A binder to the Xre/MbcA/ParS-like toxin-binding domain-containing antitoxin of Dyella faced a chemically mixed site. Its largely helical surface set leucines and aromatic rings beside arginines and glutamates, with the polar amino terminus nearby, and covering such a surface means displacing water from charged and nonpolar groups alike. An antibody Fv was altered against this site one substitution at a time, each step being made on, and compared with, the best design so far, termed the incumbent. All structures and changes in binding came from prediction, not measurement.

Target sequence: MSNSLLLRILALAERIEPDREAIWEWFFRTPISPYGRTAYELGQDGEGDAVIAFLERAIEASNTSHLDVIPAQAGIL

Starting Fv: VH: QITLKESGPTLVKPTQTLTLTCTVSGFSDELAQDHWIRQPPGKALEWLGVIYDPDFTAYNAAFMSRLTITKDNSKNQVVLTMNNMDPVDTATYYCARLIVTDGGLDYWGQGTLVTVSS VL: DIQMTQSPSSLSASVGDRVTITCKASQDIYDDLAWYQQKPGKAPKLLIYDASNRATGVPDRFSGSGYGTDFTFTISSLQPEDIATYFCQQLDDFPFTFGQGTKLEIK

Modelled complex:
Amino acid sequence: MSNSLLLRILALAERIEPDREAIWEWFFRTPISPYGRTAYELGQDGEGDAVIAFLERAIEASNTSHLDVIPAQAGIL
Amino acid sequence: QITLKESGPTLVKPTQTLTLTCTVSGFSDELAQDHWIRQPPGKALEWLGVIYDPDFTAYNAAFMSRLTITKDNSKNQVVLTMNNMDPVDTATYYCARLIVTDGGLDYWGQGTLVTVSS
Amino acid sequence: DIQMTQSPSSLSASVGDRVTITCKASQDIYDDLAWYQQKPGKAPKLLIYDASNRATGVPDRFSGSGYGTDFTFTISSLQPEDIATYFCQQLDDFPFTFGQGTKLEIK
């Protein structure tokens, strides 16, 4: 995937997940629902926009949350 | 200022295991990647593998059966282990760091000569 | 594996000449290409990243261009200190393969 796409993904992920080792675990090994594929796989296949849209929705969900809403369903943890 | 230094130089016999330690000094970037590359005398650079954090490595399939890369963040060390060394593995071995913002291997160690000979 | 093919394998040019080296990827690598300079007995030095960006401290005479599979590295006016071997590397997918190198000599 292009470096610009990678940088966008990492910047968005850091807004949800402060643990950078957890970001790499998510990036390489956690399938993104509903695609059933990781951020790495989607990016390599030219589907980086799907990853960006997923992260933007996860960030928006955390911004609209009460104290009890943790975006664990973002697929980063 | 980041600096990298490989241990060595090293002489090993065929079939023995090579262990090289890369010591990283200076700023630590948790998103940085540490790579191992080798260069046989007078030949092209060969990419061996990368480590992102202690749990995430990727290896060149040509070496994957005998290659392990580990990282000890408490000591700022990246370790290469290569089993079953052969005279064709004689090369200069480099550790290098990719800072994710740069999109290339911006920091290199000076390299260490590994000679595999009976 | 993504194969990187450099051309030419060697070249000889005069001080002040424009020098062009090409690198071709066996598949689309977008802009995930780096160029390195290596002098005898030394580690490679990063010159260009993301196909076209100069690394910090790299003189303006060094430039790169390309996207997809075809990439070009240019020295606009060759200097005596530019004698080296030049390598491209793709950083799109594992293994992060290098070109075979281009040996540059001064006439």
């Amino acid at each position: 995937m292009s470096n610009s796409l990678l940088l966008r993904i990492l910047a968005l992920a850091e807004r949800i997940e402060p643990d950078r080792e957890a970001i790499w675990e998510w990036f390489f090994r956690t399938p993104i629902s509903p695609y059933g594929r990781t951020a790495y796989e989607l990016g390599q296949d030219g589907e980086g926009d799907a990853v960006i849209a997923f992260l933007e929705r996860a960030i928006e969900a955390s911004n609209t949350s009460h104290l009890d809403v943790i975006p664990a369903q973002a697929g980063i943890l | 200022q980041i600096t990298l230094k490989e241990s060595g130089p090293t002489l090993v016999k065929p079939t023995q295991t090579l262990t090289l330690t890369c010591t990283v000094s200076g700023f630590s970037d948790e998103l940085a990647q540490d790579h191992w590359i080798r260069q046989p005398p007078g030949k092209a650079l060969e990419w061996l593998g990368v480590i992102y954090d202690p749990d995430f490595t990727a290896y060149n399939a040509a070496f994957m059966s005998r290659l392990t890369i580990t990282k000890d963040n408490s000591k700022n060390q990246v370790v290469l282990t290569m089993n079953n060394m052969d005279p064709v593995d004689t090369a200069t071995y480099y550790c290098a760091r990719l800072i994710v913002t740069d999109g290339g291997l911006d920091y290199w160690g000076q390299g260490t000569l590994v000679t595999v000979s009976s | 594996d993504i194969q990187m093919t450099q051309s030419p394998s060697s070249l000889s040019a005069s001080v002040g000449d424009r020098v062009t080296i090409t690198c071709k990827a066996s598949q689309d690598i977008y802009d995930d290409l780096a160029w390195y300079q290596q002098k005898p007995g030394k580690a490679p030095k990063l010159l260009i990243y993301d196909a076209s960006n100069r690394a910090t401290g790299v003189p303006d005479r060094f430039s790169g261009s390309g996207y997809g599979t075809d990439f070009t590295f240019t020295i606009s006016s060759l200097q005596p200190e530019d004698i080296a071997t030049y390598f491209c590397q793709q950083l799109d997918d594992f293994p992060f393969t290098f070109g075979q190198g281009t040996k540059l000599e001064i006439k």

Numbering ran sequentially along each chain rather than by an antibody convention. Binder residues are marked VH or VL, and unmarked residues belong to the target.

## Step 1: VH position 56

Substituting VH phenylalanine 56 to tyrosine improved predicted binding and gave a new incumbent. The phenylalanine, in CDR-H2, had only grazed Arg29, whereas tyrosine lay against both Phe28 and Arg29. Contacts also appeared elsewhere, including a hydrogen bond from VH Gln33 to Asn3. A ring with a polar tip plausibly suited this junction of aromatic and charged residues.

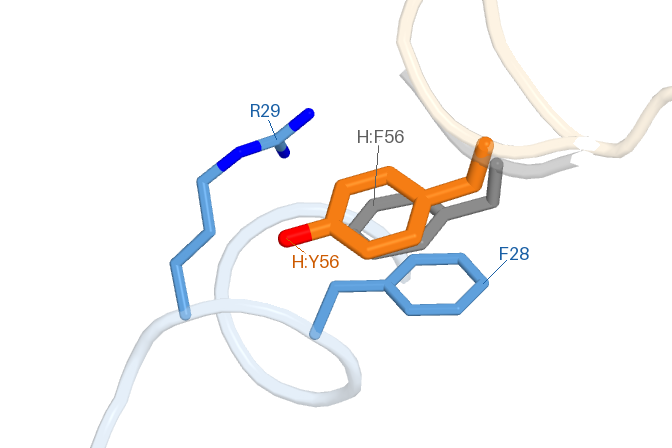
VH phenylalanine 56 (gray) to tyrosine (orange), with target Phe28 and Arg29 in blue. Here and below, any dashes link polar atoms that lie close in one sampled model; the discussion ignores those that don't recur across predictions.

## Step 2: VL position 96

VL phenylalanine 96 to leucine scored below the incumbent and was discarded. The leucine, in CDR-L3, packed more fully against Asn3, but backbone hydrogen bonds from VL Leu91 to Asn3 and from VL Asp92 to Ser2 disappeared. The ring may have helped hold this loop against the target's amino terminus.

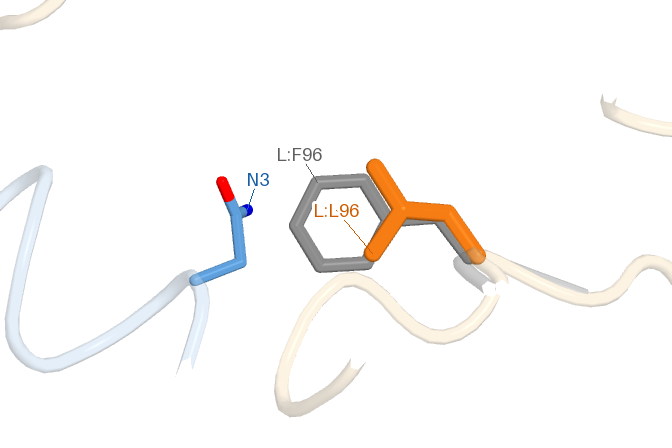
VL phenylalanine 96 to leucine, beside Asn3.

## Step 3: VH position 30

Predicted binding was essentially unchanged by VH glutamate 30 to asparagine, and the incumbent stood. This CDR-H1 glutamate had rested against Glu21 and hydrogen-bonded through its backbone to Trp24, while asparagine merely brushed Arg20 and Trp24. Neither the charge nor those contacts appeared essential.

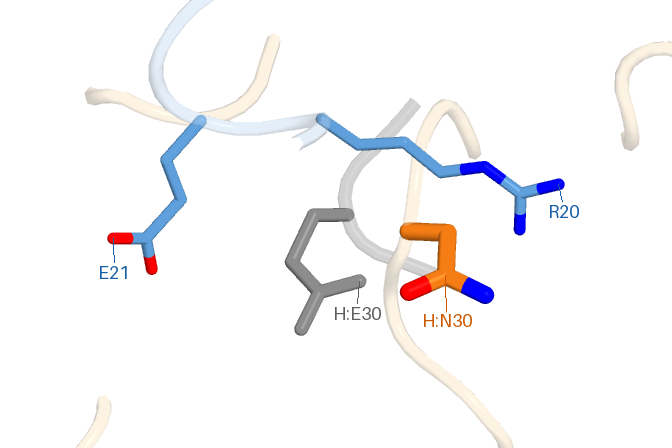
VH glutamate 30 to asparagine, with Arg20 and Glu21.

## Step 4: VL position 93

VL aspartate 93 to leucine greatly reduced predicted binding and was rejected. The aspartate, in CDR-L3, had made only marginal contact with Met1, and the variant could not be placed reliably on the target. So slight a contact did not explain so large a loss.

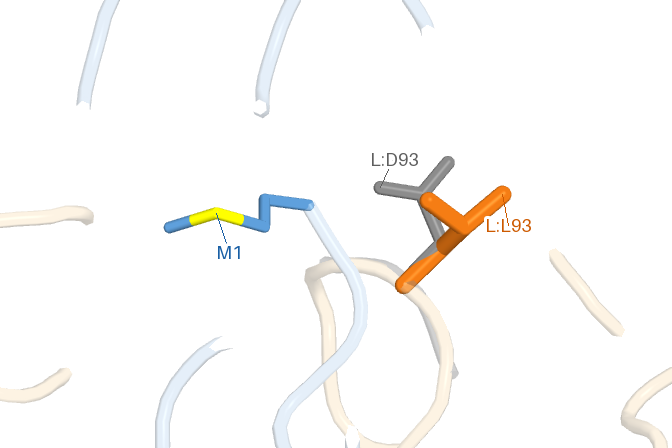
VL aspartate 93 to leucine, overlaid on the incumbent's pose near Met1.

## Step 5: VH position 103

With VH glycine 103 changed to leucine, the design scored below the incumbent. The CDR-H3 glycine had lain at the fringe of Asn3 and Leu7, and leucine found no consistent partner. The salt bridge from VH Asp29 to Arg20 was lost, as were contacts of VH Leu31 with Ile23 and VH Gln33 with Asn3. Added bulk may have disturbed the neighboring CDR-H1.

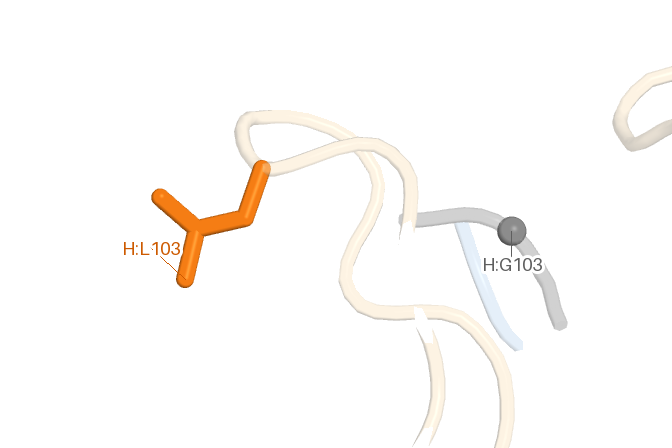
VH glycine 103 to leucine, with no target residue near enough to draw.

## Step 6: VL position 32

VL aspartate 32 to tyrosine scored far below the incumbent. The aspartate, in CDR-L1, had lightly touched Ser2 and Ser4, and in the starting model it had hydrogen-bonded to the backbone of Asn3. No dependable pose emerged for the variant. A small carboxylate probably fitted this polar stretch better than a bulky ring.

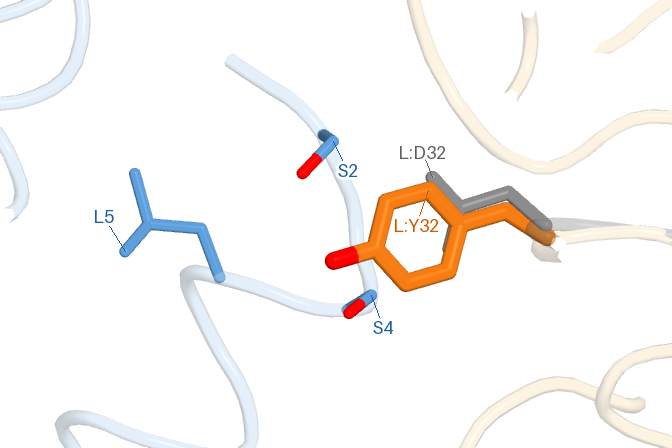
VL aspartate 32 to tyrosine, overlaid on the incumbent's pose near Ser2, Ser4 and Leu5.

## Step 7: VH position 30

Changing VH glutamate 30 to tryptophan reduced predicted binding. Tryptophan kept the backbone hydrogen bond to Trp24 and exchanged the Glu21 contact for packing against Leu10, Arg20, Ile23 and Trp24. However, the pose moved. Although VH Val100 and VL Asp32 gained contacts, VH Leu31 lost Leu10 and Glu14, and VH Asp29 lost its salt bridge to Arg20. The indole seemed to compete for a surface that its neighbor already occupied.

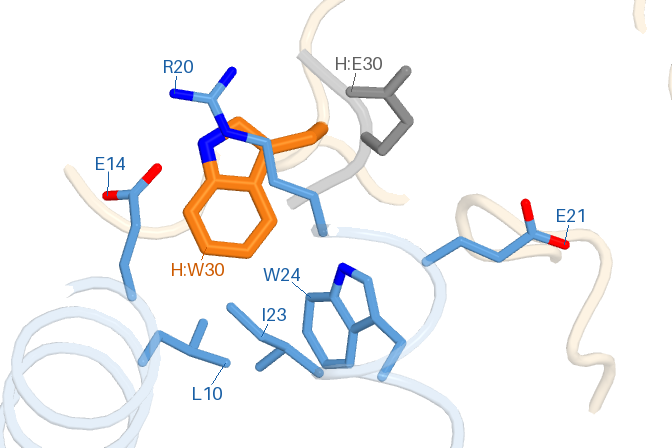
VH glutamate 30 to tryptophan, with Leu10, Glu14, Arg20, Glu21, Ile23 and Trp24.

## Step 8: VH position 31

Predicted binding was sharply reduced by VH leucine 31 to asparagine. This CDR-H1 leucine had nestled among Leu10, Glu14, Arg20, Ile23 and Trp24, and without it the Fv's placement became uncertain. An amide of similar size was presumably costly to bury against such a largely nonpolar patch.

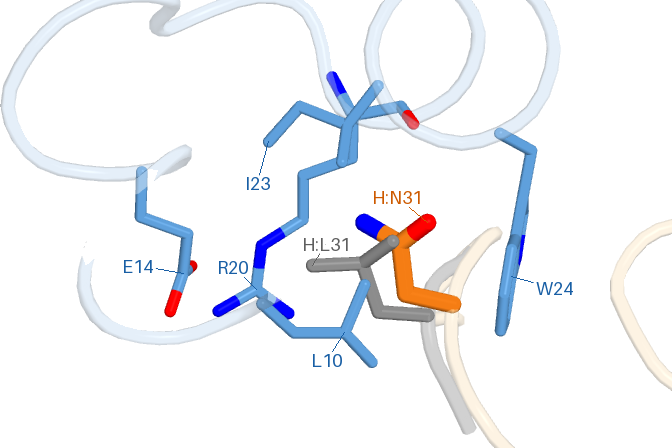
VH leucine 31 to asparagine, overlaid on the incumbent's pose among Leu10, Glu14, Arg20, Ile23 and Trp24.

## Step 9: VH position 30

VH glutamate 30 to arginine scored below the incumbent. The Glu21 and Trp24 contacts gave way to a glancing approach to Arg20. Because neutral asparagine had been tolerated, repulsion between the arginines or excess bulk was a likelier cause than loss of the acid.

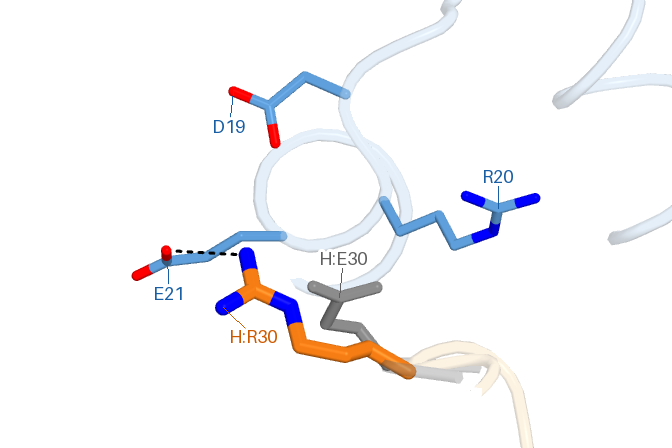
VH glutamate 30 to arginine, with Asp19, Arg20 and Glu21.

## Step 10: VH position 31

VH leucine 31 to phenylalanine scored above the incumbent and was carried forward with VH Tyr56. The ring retained contact with Leu10, Arg20, Ile23 and Trp24, although Glu14 dropped away in this model and VH Leu98 no longer met Leu7. Since no partners were added, the gain perhaps reflected a larger, flatter side chain filling the same patch more completely.

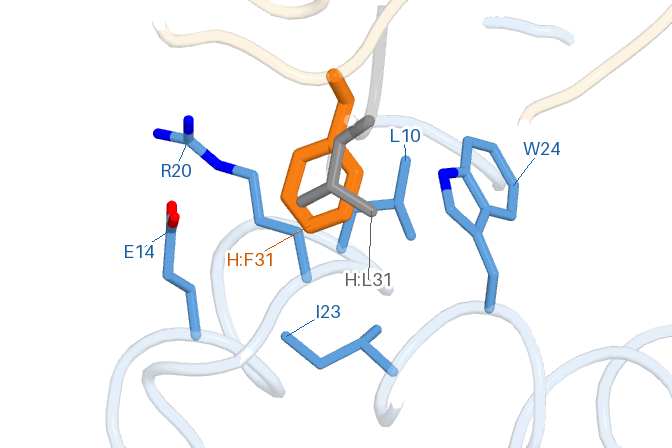
VH leucine 31 to phenylalanine, among Leu10, Glu14, Arg20, Ile23 and Trp24.

## Step 11: VH position 99

VH isoleucine 99 to glutamate left predicted binding about unchanged and was not adopted. Neither side chain engaged the target consistently from this CDR-H3 position, though VH Leu98 regained contact with Leu7. In this background, the charge was apparently tolerated.

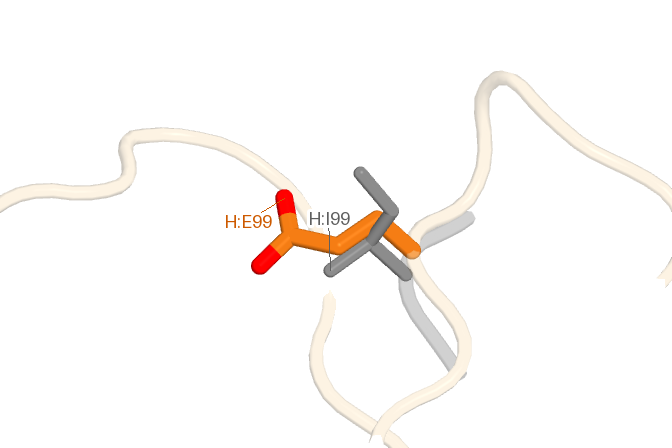
VH isoleucine 99 to glutamate, with no target residue near enough to draw.

## Step 12: VH position 31

Substituting VH phenylalanine 31 to proline greatly reduced predicted binding. The ring had covered Leu10, Arg20, Ile23 and Trp24, whereas the variant yielded no trustworthy complex. Proline, though nonpolar, probably lacked the reach for this patch and may also have distorted the loop.

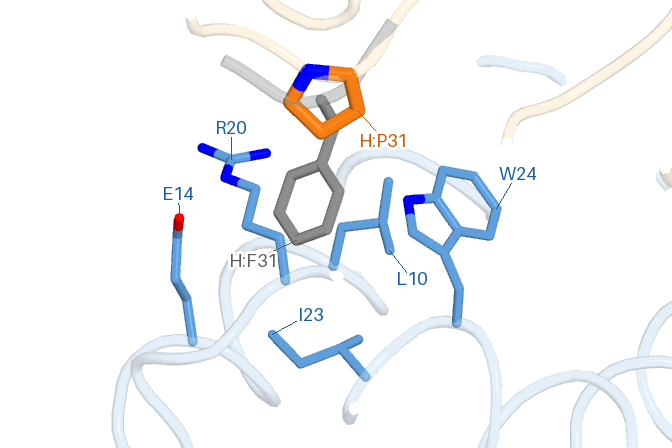
VH phenylalanine 31 to proline, with Leu10, Glu14, Arg20, Ile23 and Trp24.

## Step 13: VL position 94

VL phenylalanine 94 to leucine scored below the incumbent. The CDR-L3 ring had skimmed Met1, Tyr40 and Gln44, while leucine maintained no target contact. A new hydrogen bond from VH Tyr56 to Glu25 did not compensate, suggesting that even light aromatic contact was useful here.

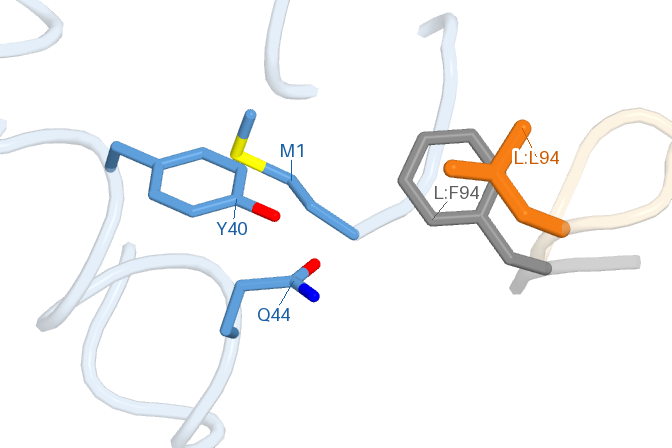
VL phenylalanine 94 to leucine, near Met1, Tyr40 and Gln44.

## Step 14: VH position 31

On changing VH phenylalanine 31 to serine, the design scored far below the incumbent. In place of a complex with the ring against Leu10, Arg20, Ile23 and Trp24, there was no well-defined pose. Together with asparagine and proline, serine pointed to a need for substantial hydrophobic bulk.

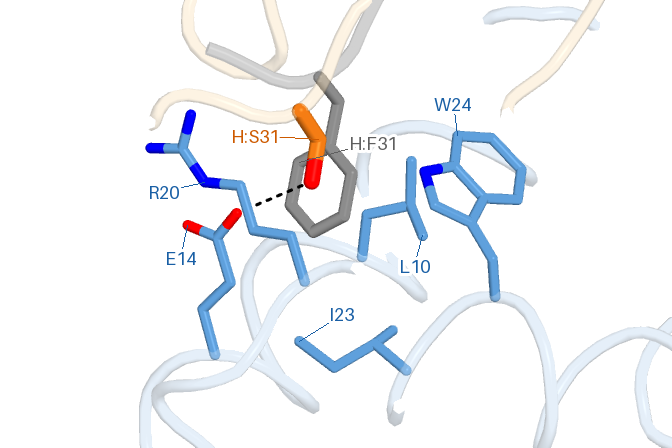
VH phenylalanine 31 to serine, with Leu10, Glu14, Arg20, Ile23 and Trp24.

## Step 15: VL position 93

VL aspartate 93 to isoleucine improved predicted binding, and the variant became the incumbent. Aspartate, by then hydrogen-bonded to the backbone of Met1, gave way to a side chain that only grazed Gln44. The new contacts arose in CDR-H2, where VH Asp53 and VH Pro54 met Glu21 and VH Asp55 formed a salt bridge with Arg29. Leucine had fared very poorly here, so hydrophobicity alone was no explanation. Isoleucine's β-branching may have shaped the loop differently, or the intervening arrival of VH Phe31 may have mattered.

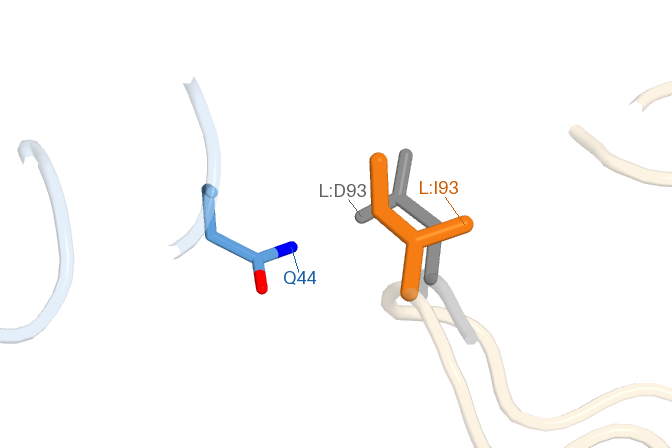
VL aspartate 93 to isoleucine, beside Gln44.

## Step 16: VH position 99

VH isoleucine 99 to glutamate, repeated on the new incumbent, scored far below it. Again neither residue held a lasting contact with the target, so the contacts left the loss unexplained. Only VL Ile93 distinguished this background from that of step 11, a warning that predicted tolerance need not transfer between close relatives.

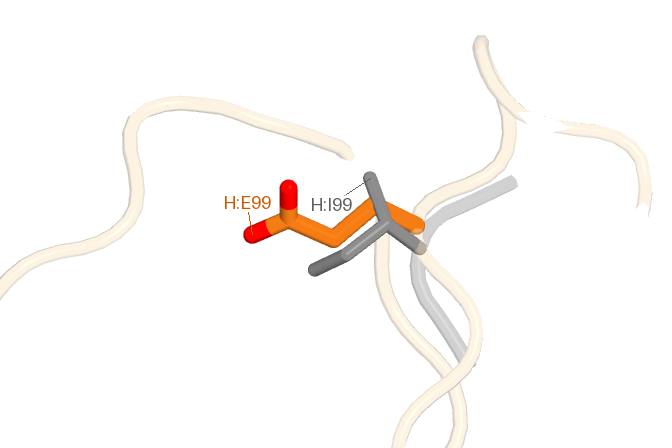
VH isoleucine 99 to glutamate, with no target residue close enough to show.

## Step 17: VL position 91

Predicted binding was greatly reduced by VL leucine 91 to glycine. Both residues scarcely reached Met1 from CDR-L3. Elsewhere, VH Asp53 lost its packing against Glu21, and VH Asp55 no longer lay close to the like-charged Glu25. These changes hardly accounted for the size of the effect, and the leucine may instead have supported the loop's shape.

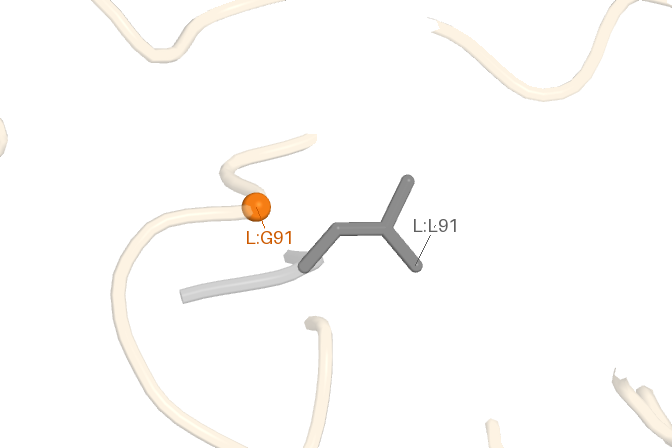
VL leucine 91 to glycine, with no target residue close enough to show.

## The resulting design

The best design combined VH Phe31, VH Tyr56 and VL Ile93. It scored far above the starting Fv, and its interface was predicted with moderate confidence.

Final Fv: VH: QITLKESGPTLVKPTQTLTLTCTVSGFSDEFAQDHWIRQPPGKALEWLGVIYDPDYTAYNAAFMSRLTITKDNSKNQVVLTMNNMDPVDTATYYCARLIVTDGGLDYWGQGTLVTVSS VL: DIQMTQSPSSLSASVGDRVTITCKASQDIYDDLAWYQQKPGKAPKLLIYDASNRATGVPDRFSGSGYGTDFTFTISSLQPEDIATYFCQQLDIFPFTFGQGTKLEIK

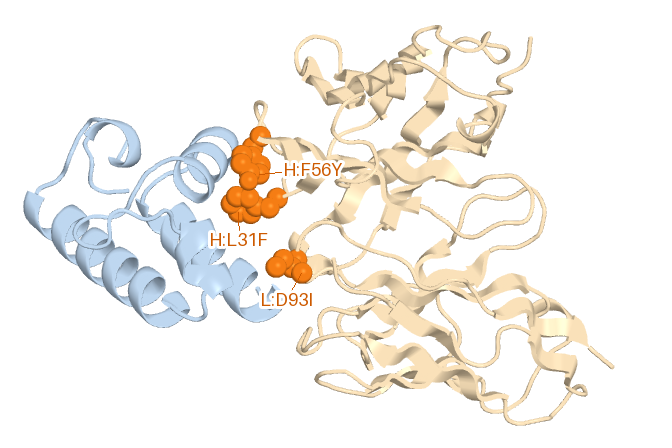
The whole final complex, with the target pale blue, the binder pale orange and the substituted side chains as orange spheres.

The predictions favored a hydrophobic center with polar contacts around it. VH position 31 called for a large nonpolar side chain, phenylalanine being the best tried, against Leu10, Glu14, Arg20, Ile23 and Trp24. Tyrosine was preferred at VH position 56, against Phe28 and Arg29. Though never varied, VH Tyr52 and VH Val100 extended the modelled packing around Trp24, while VH Asp29 and VH Asp55 formed salt bridges with Arg20 and Arg29, respectively. The small acidic VL Asp32 and VL Asp92 hydrogen-bonded to the target's amino-terminal backbone, and the ring of VL Phe94 met Tyr40.

The predictions also favored isoleucine at VL position 93 and retention of VL Leu91, VL Phe96 and VH Gly103, despite their sparse direct contact. They disfavored small polar residues or proline at VH position 31, tryptophan or arginine at VH position 30, tyrosine at VL position 32, leucine at VL positions 93 and 94 and, once VL Ile93 was present, glutamate at VH position 99.